Student: The target is a maleylpyruvate isomerase family mycothiol-dependent enzyme from Micrococcales.

Target sequence: MVSIDRFRAASALFVQVVESVPPEAWSSPGLGTWDVRGLVGHTARALITVSEYLGLDEPGSVSIDTAADYYGTLYLVYTNPEAIQRRGVEVGESLGDDPVARVRLLRDRAIALVEAQPPGRVVSIGGLGILLEEYLHTRVFELVVHSMDIGRALGVPVTVPADLVEATATLAAGIAARTGKGEQLLMALTGRAALPPDFSVV

Starting minibinder sequence: SRTLAEKADTLAKLAINYMELEGLEEPKKRFKKAVAKTKKRQGKITLDEVLDIAREVLKDYPEAKVWLSRLAAQAEKMKQ

Here is the predicted structure of the unmutated complex.
Amino acid sequence: MVSIDRFRAASALFVQVVESVPPEAWSSPGLGTWDVRGLVGHTARALITVSEYLGLDEPGSVSIDTAADYYGTLYLVYTNPEAIQRRGVEVGESLGDDPVARVRLLRDRAIALVEAQPPGRVVSIGGLGILLEEYLHTRVFELVVHSMDIGRALGVPVTVPADLVEATATLAAGIAARTGKGEQLLMALTGRAALPPDFSVV
Amino acid sequence: SRTLAEKADTLAKLAINYMELEGLEEPKKRFKKAVAKTKKRQGKITLDEVLDIAREVLKDYPEAKVWLSRLAAQAEKMKQ
């Protein structure tokens, strides 16, 4: 299944980037108000939530049709920036004295759980059902984008496999379409207009 | 989610999740009770009824005004 292969590849990318963090850099600026540890902590939730949500009973139906629709509902429910910031700090601290070893454990657990699932598995997120394959597409997005953020924070290049870049950029465009930014993005991507410096779909 | 009734159930769950994450426990309790009462009386709930209940339980919470606008916009999107 392509979603599983991409999740495995995106998880490997994230682990590789975390392995590259110098010991002294964990307290350096990461993204926004997070240091590198907080940014890694926030990113690790892409692995943690897979294991956590697969531990819940399967819901009876699908309520969220696609990964892009998930992001459309996410900004309705999870829009408190202070809560998101605190959670990244908390998870970053929970990684402990050997954050690389902890992240490897989180990856291995998430992958093993995903690979054990039958085709068509539905995941419960706040009581809403989404196909695991679509949820994994959201996790790949988070892992790829934030791996690039970690690389930018460290001043080092991160080489993202071309298939992951395509999948992630495609999802970003889908989010734009569902959040009132699709036409603006389309004009920019066809060279008709510029995007503002703070343009974002997430 | 395919039918309007199923979409209304989804919208109700989104409202509950918002109130839980914001720590709005009293409005959440009132919301859940009102939704359950409506469904018991008529077998289903509509998107507009979900929105009306959300507005009522959050009427004294000015911090929720922007969110209620987003919920209304989502309800309109779901009708399409």

Tutor: Nothing here is measured; the structures and outcomes are all computed predictions.

Student: With phenylalanine in place of Glu22, in the binder's first helix, is the variant predicted to be the better binder?

Tutor: No, it is predicted worse, so the starting design remains the template, the best so far and the base for each new mutation. Glu22 only grazes the target's Asn80, and with phenylalanine the binder cannot be placed reliably. A large hydrophobic ring may be ill suited to this polar edge.

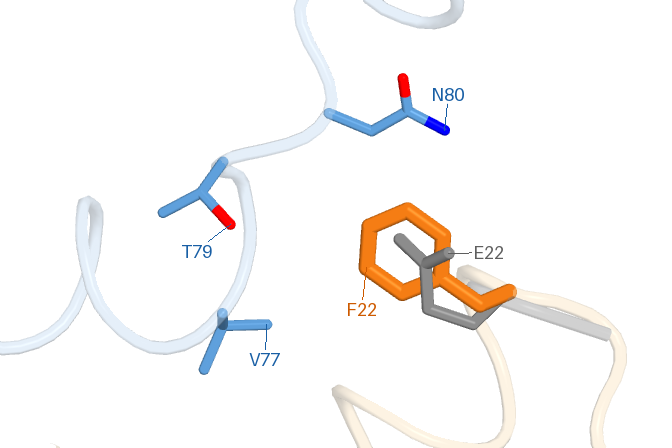
Phenylalanine (orange) in place of binder Glu22 (gray), laid onto the template's pose, with target Val77, Thr79 and Asn80 in blue. Throughout, dashed lines are the polar contacts of just the one model drawn; the description keeps to bonds found in a majority of the models.

Student: Should isoleucine in place of Leu21, next door in the binder, be avoided?

Tutor: Not necessarily; it is predicted to be neutral. Both side chains rest against the target's Val77 and Tyr78, which suggests that either branched hydrophobic shape fits. Binder Arg2 also gains a hydrogen bond to the backbone of target Val62, without evident benefit. The template keeps leucine.

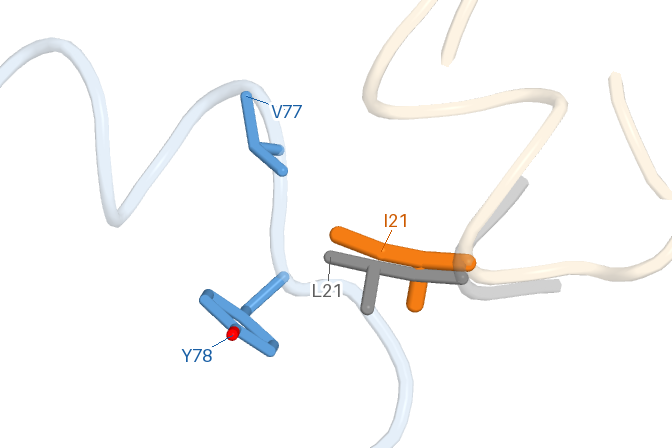
Isoleucine in place of binder Leu21, beside target Val77 and Tyr78.

Student: Does valine in place of Arg70, in the binder's fourth helix, impair binding?

Tutor: Yes, predicted binding is impaired, and arginine stays. Arg70 lies against the target's Tyr75, whereas the valine variant has no dependable placement. Valine is probably too short to reach that tyrosine, and it lacks arginine's polar tip.

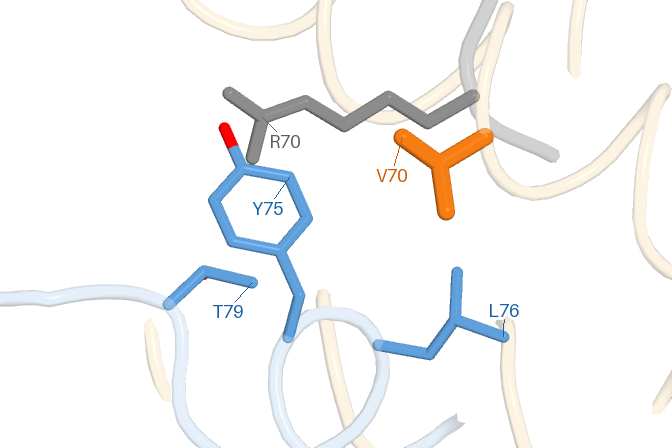
Valine in place of binder Arg70, with target Tyr75, Leu76 and Thr79.

Student: Suppose I claim that phenylalanine in place of Trp67, in the same helix, makes a better binder than the template. Agree or disagree?

Tutor: Agree, it is predicted to bind far better, and it becomes the template. Tryptophan presses on the target's Leu76 and hydrogen bonds to its backbone. Phenylalanine gives up that bond but keeps the packing, and binder Arg70 and Leu71 now touch the same leucine. Elsewhere, binder Arg2 gains a hydrogen bond to the backbone of target Val62, while binder Asn17 loses contact with target Val77. The smaller ring may let the helix settle around the leucine, outweighing the lost bond.

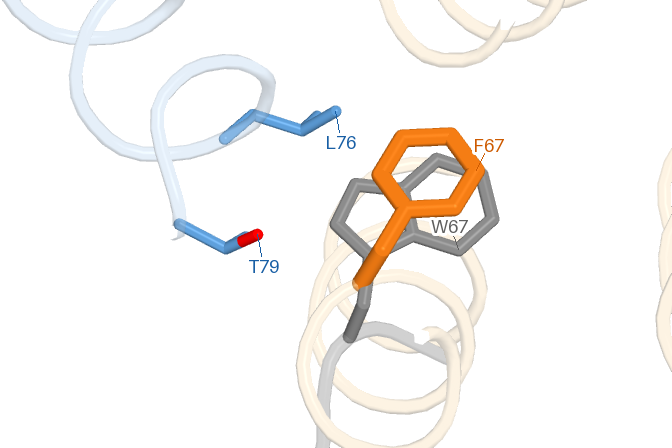
Phenylalanine in place of binder Trp67, near target Leu76 and Thr79.

Student: With proline in place of Ala5, early in the binder's first helix, would binding suffer?

Tutor: No, it is expected to hold steady, and the template is unchanged. Neither residue makes lasting contact with the target. Other contacts shuffle: binder Phe67, for instance, moves from target Leu76 to Val77, and binder Arg70 loses a hydrogen bond to the backbone of target Tyr75. Proline usually disrupts helices, but may be tolerated this close to the start of one.

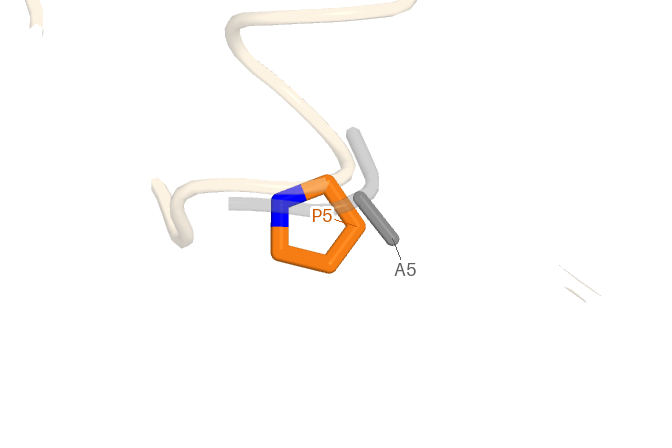
Proline in place of binder Ala5, with no target residue near enough to draw.

Student: Is the binder with glutamate in place of Arg70 predicted to be better?

Tutor: No, it is predicted worse and is set aside. In the template, Arg70 lies along the target's Tyr75 and Leu76 and hydrogen bonds to the Tyr75 backbone. Glutamate only brushes that leucine, and binder Leu14 and Leu71 lose touch with it too. New contacts, including a hydrogen bond from binder Glu22 to target Asn80, do not compensate. Like valine, glutamate lacks arginine's reach and hydrogen bond donors, which may explain both results.

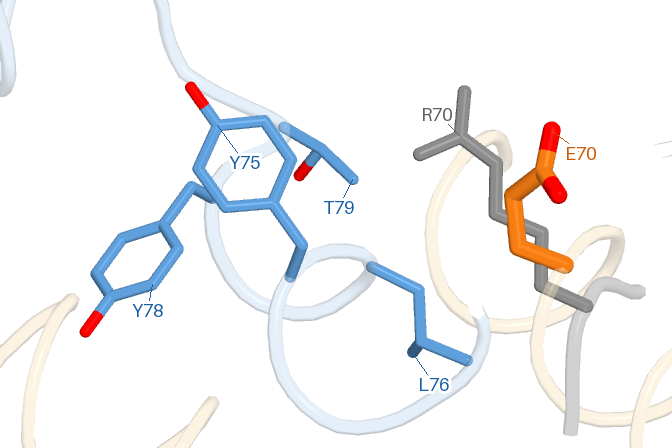
Glutamate in place of binder Arg70, with target Tyr75, Leu76, Tyr78 and Thr79.

Student: Should valine in place of Ala75, in the binder's fourth helix, be avoided?

Tutor: No, it boosts predicted binding and joins the template. Neither alanine nor valine steadily touches the target here. Binder Arg70 gains a further hydrogen bond to target Tyr75, while binder Gln74 comes away from target Leu76. The added bulk might adjust how the helix sits, but the contacts do not establish a cause.

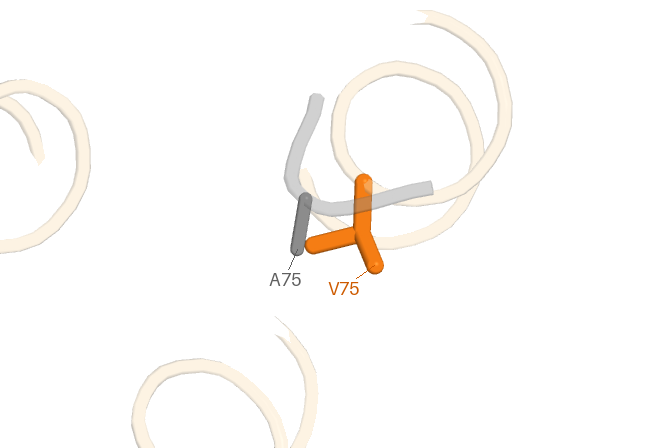
Valine in place of binder Ala75, with no target residue close enough to show.

Student: Does isoleucine in place of the binder's Phe67 impair binding?

Tutor: Yes, severely in the prediction, so phenylalanine stays. Its ring sits on the target's Leu76, while the isoleucine variant finds no convincing position. Taken with tryptophan, this suggests that being hydrophobic is not enough, and that a flat ring of modest size fits best.

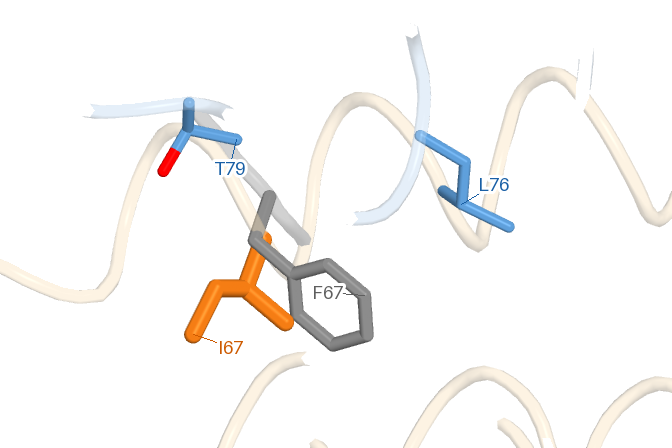
Isoleucine in place of binder Phe67, laid onto the template's pose, with target Leu76 and Thr79.

Student: My claim for this step is that methionine in place of the binder's Leu21 beats the template. Do you agree?

Tutor: I disagree; it is predicted to bind worse, and leucine is retained. Leucine spans the target's Val77 and Tyr78, but methionine keeps only Tyr78. Since isoleucine holds both, a branched side chain seems to cover this patch better than a flexible, unbranched one.

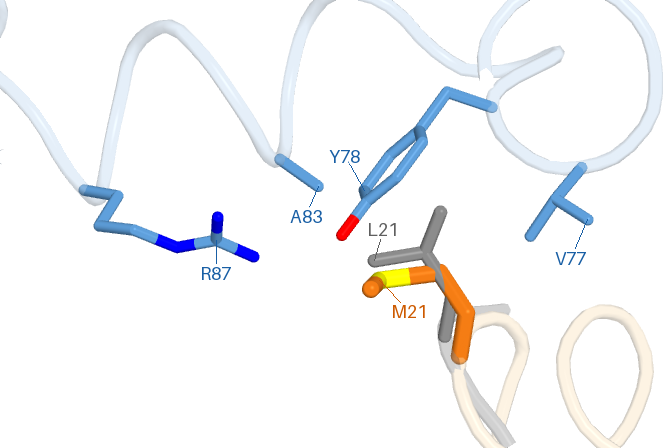
Methionine in place of binder Leu21, with target Val77, Tyr78, Ala83 and Arg87.

Student: If the binder had glutamine in place of Glu22, would binding suffer?

Tutor: No, modelled binding holds steady, and the template keeps glutamate. Glu22 skims the target's Thr79 and Asn80; glutamine skims only Asn80, and binder Asn17 regains contact with target Val77. The charge appears dispensable, although the phenylalanine result suggests that size or polarity still matters.

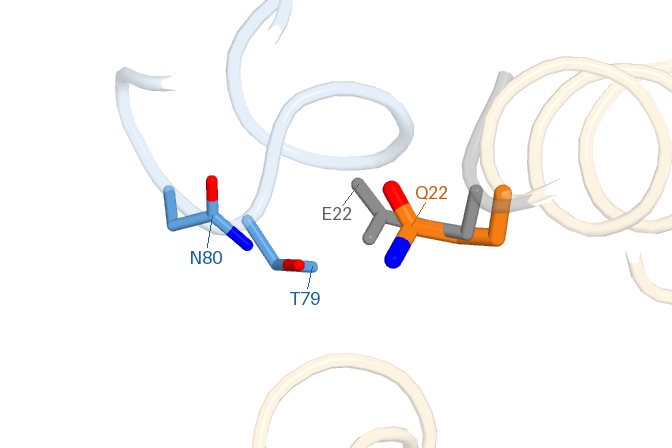
Glutamine in place of binder Glu22, near target Thr79 and Asn80.

Student: Is lysine in place of Leu21 predicted to give a better binder?

Tutor: No, it is predicted worse and is not carried forward. Lysine touches the target's Tyr78 and adds a hydrogen bond to it, but loses leucine's contact with target Val77. Methionine loses the same contact, so that packing is plausibly worth more than the new bond.

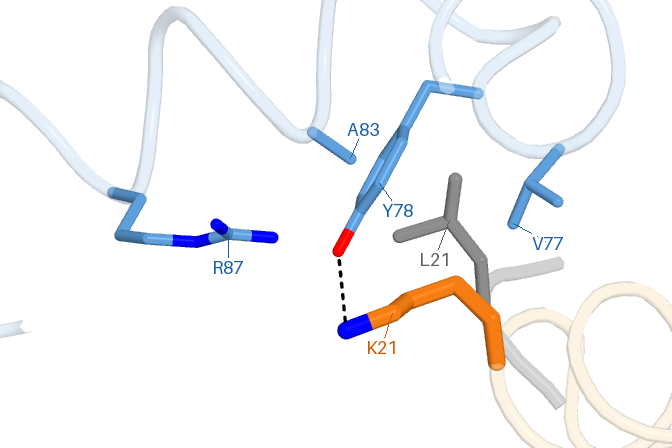
Lysine in place of binder Leu21, with target Val77, Tyr78, Ala83 and Arg87.

Student: Should I avoid glutamine in place of Lys13, in the binder's first helix?

Tutor: No, it improves predicted binding, and this variant is the new template. Both residues lean on the target's Leu128, and binder Asn17 picks up target Val77 again. That contact also returns with the neutral mutation at position 22, so it hardly explains the gain. An uncharged side chain may simply sit more comfortably beside a leucine.

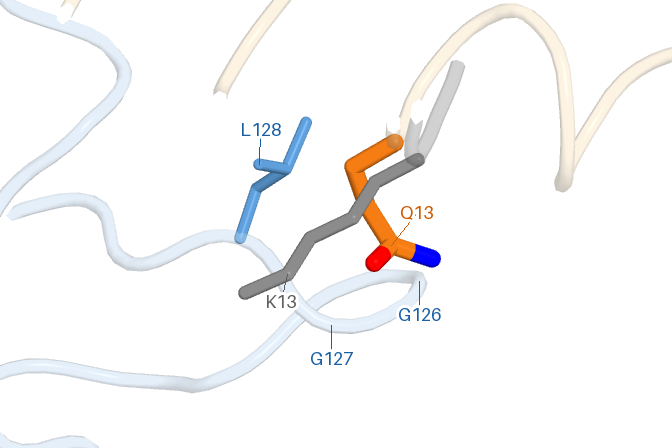
Glutamine in place of binder Lys13, with target Gly126, Gly127 and Leu128.

Student: Does phenylalanine in place of the binder's neighbouring Leu14 impair binding?

Tutor: Yes, computed binding is far worse, and the template stands. Leu14 nestles among the target's Thr73, Leu76, Val77 and Leu128. With phenylalanine, no trustworthy arrangement of the complex emerges. The rigid, larger ring probably cannot fit the space that leucine fills.

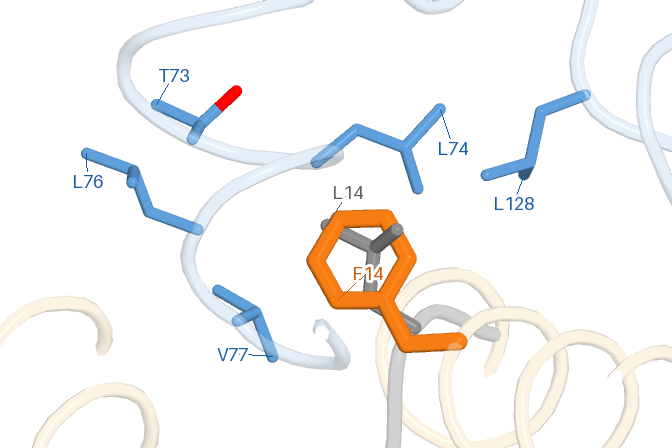
Phenylalanine in place of binder Leu14, with target Thr73, Leu74, Leu76, Val77 and Leu128.

Student: Here is a claim: isoleucine in place of Asn17, a turn further along that binder helix, improves on the template. Agree or disagree?

Tutor: Disagree; it is predicted to bind far worse, so asparagine stays. Asn17 touches the target's Val77 and Gly126 and hydrogen bonds to the Gly126 backbone. Isoleucine keeps the packing and adds target Leu128, while binder Arg70 gains target Leu76, but the hydrogen bond is gone. The likely cost is a polar backbone group left without its partner, which extra packing does not repay.

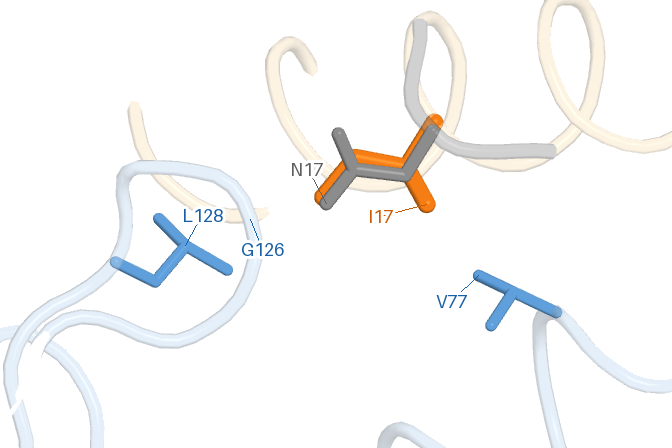
Isoleucine in place of binder Asn17, with target Val77, Gly126 and Leu128.

Student: Would binding suffer with phenylalanine in place of Tyr18, also in the binder's first helix?

Tutor: No, it is expected to stay about the same, and the template keeps tyrosine. Both rings meet the target's Val77, and phenylalanine also reaches target Thr79. The hydroxyl group seems to contribute little.

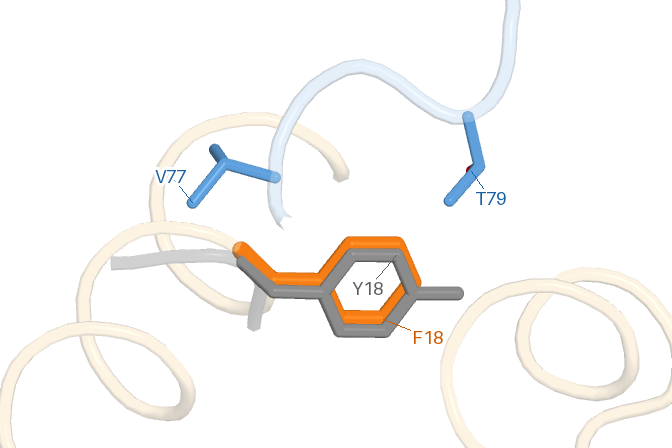
Phenylalanine in place of binder Tyr18, beside target Val77 and Thr79.

Student: Which design comes out best overall?

Tutor: The one with glutamine in place of Lys13, phenylalanine in place of Trp67 and valine in place of Ala75. It is predicted to bind far better than the start, and its interface is modelled with confidence.

Its sequence: SRTLAEKADTLAQLAINYMELEGLEEPKKRFKKAVAKTKKRQGKITLDEVLDIAREVLKDYPEAKVFLSRLAAQVEKMKQ

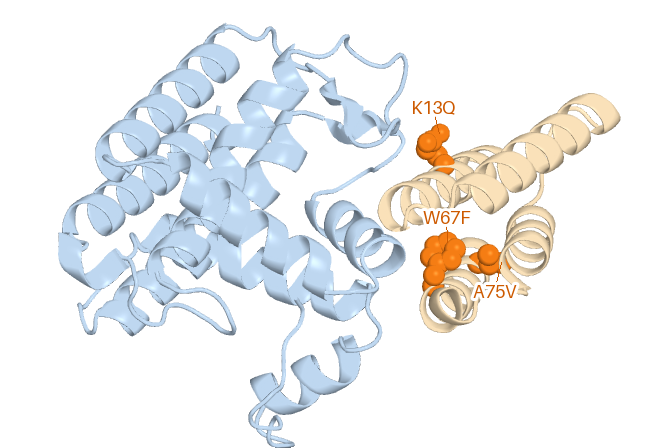
The whole final complex, with the target pale blue, the binder pale orange and the side chains that differ from the start as orange spheres.

Student: What does this target want from a binder?

Tutor: The predictions favor two helices covering the target's largely hydrophobic stretch from Thr73 to Thr79, together with its Gly126 and Leu128. On the binder's first helix, they favor leucine at 14, asparagine at 17 to bond with the target backbone, and leucine or isoleucine at 21 to span target Val77 and Tyr78. Glutamine is preferred to lysine at 13. Tyrosine or phenylalanine serves at 18, and glutamate or glutamine at 22.

On the binder's fourth helix, they favor phenylalanine at 67, joining Leu71 against target Leu76, and arginine at 70 to pack against and hydrogen bond with target Tyr75. Valine at binder position 75 helps, apparently indirectly. The final model also has a salt bridge from binder Arg2 to target Asp65 and a hydrogen bond from binder Lys77 to the backbone of target Arg178, though no step mutates either.

Above all, the predictions advise against phenylalanine at binder position 14 and isoleucine at 17 or 67. They also disfavor methionine or lysine at 21, phenylalanine at 22, tryptophan at 67, and valine or glutamate at 70.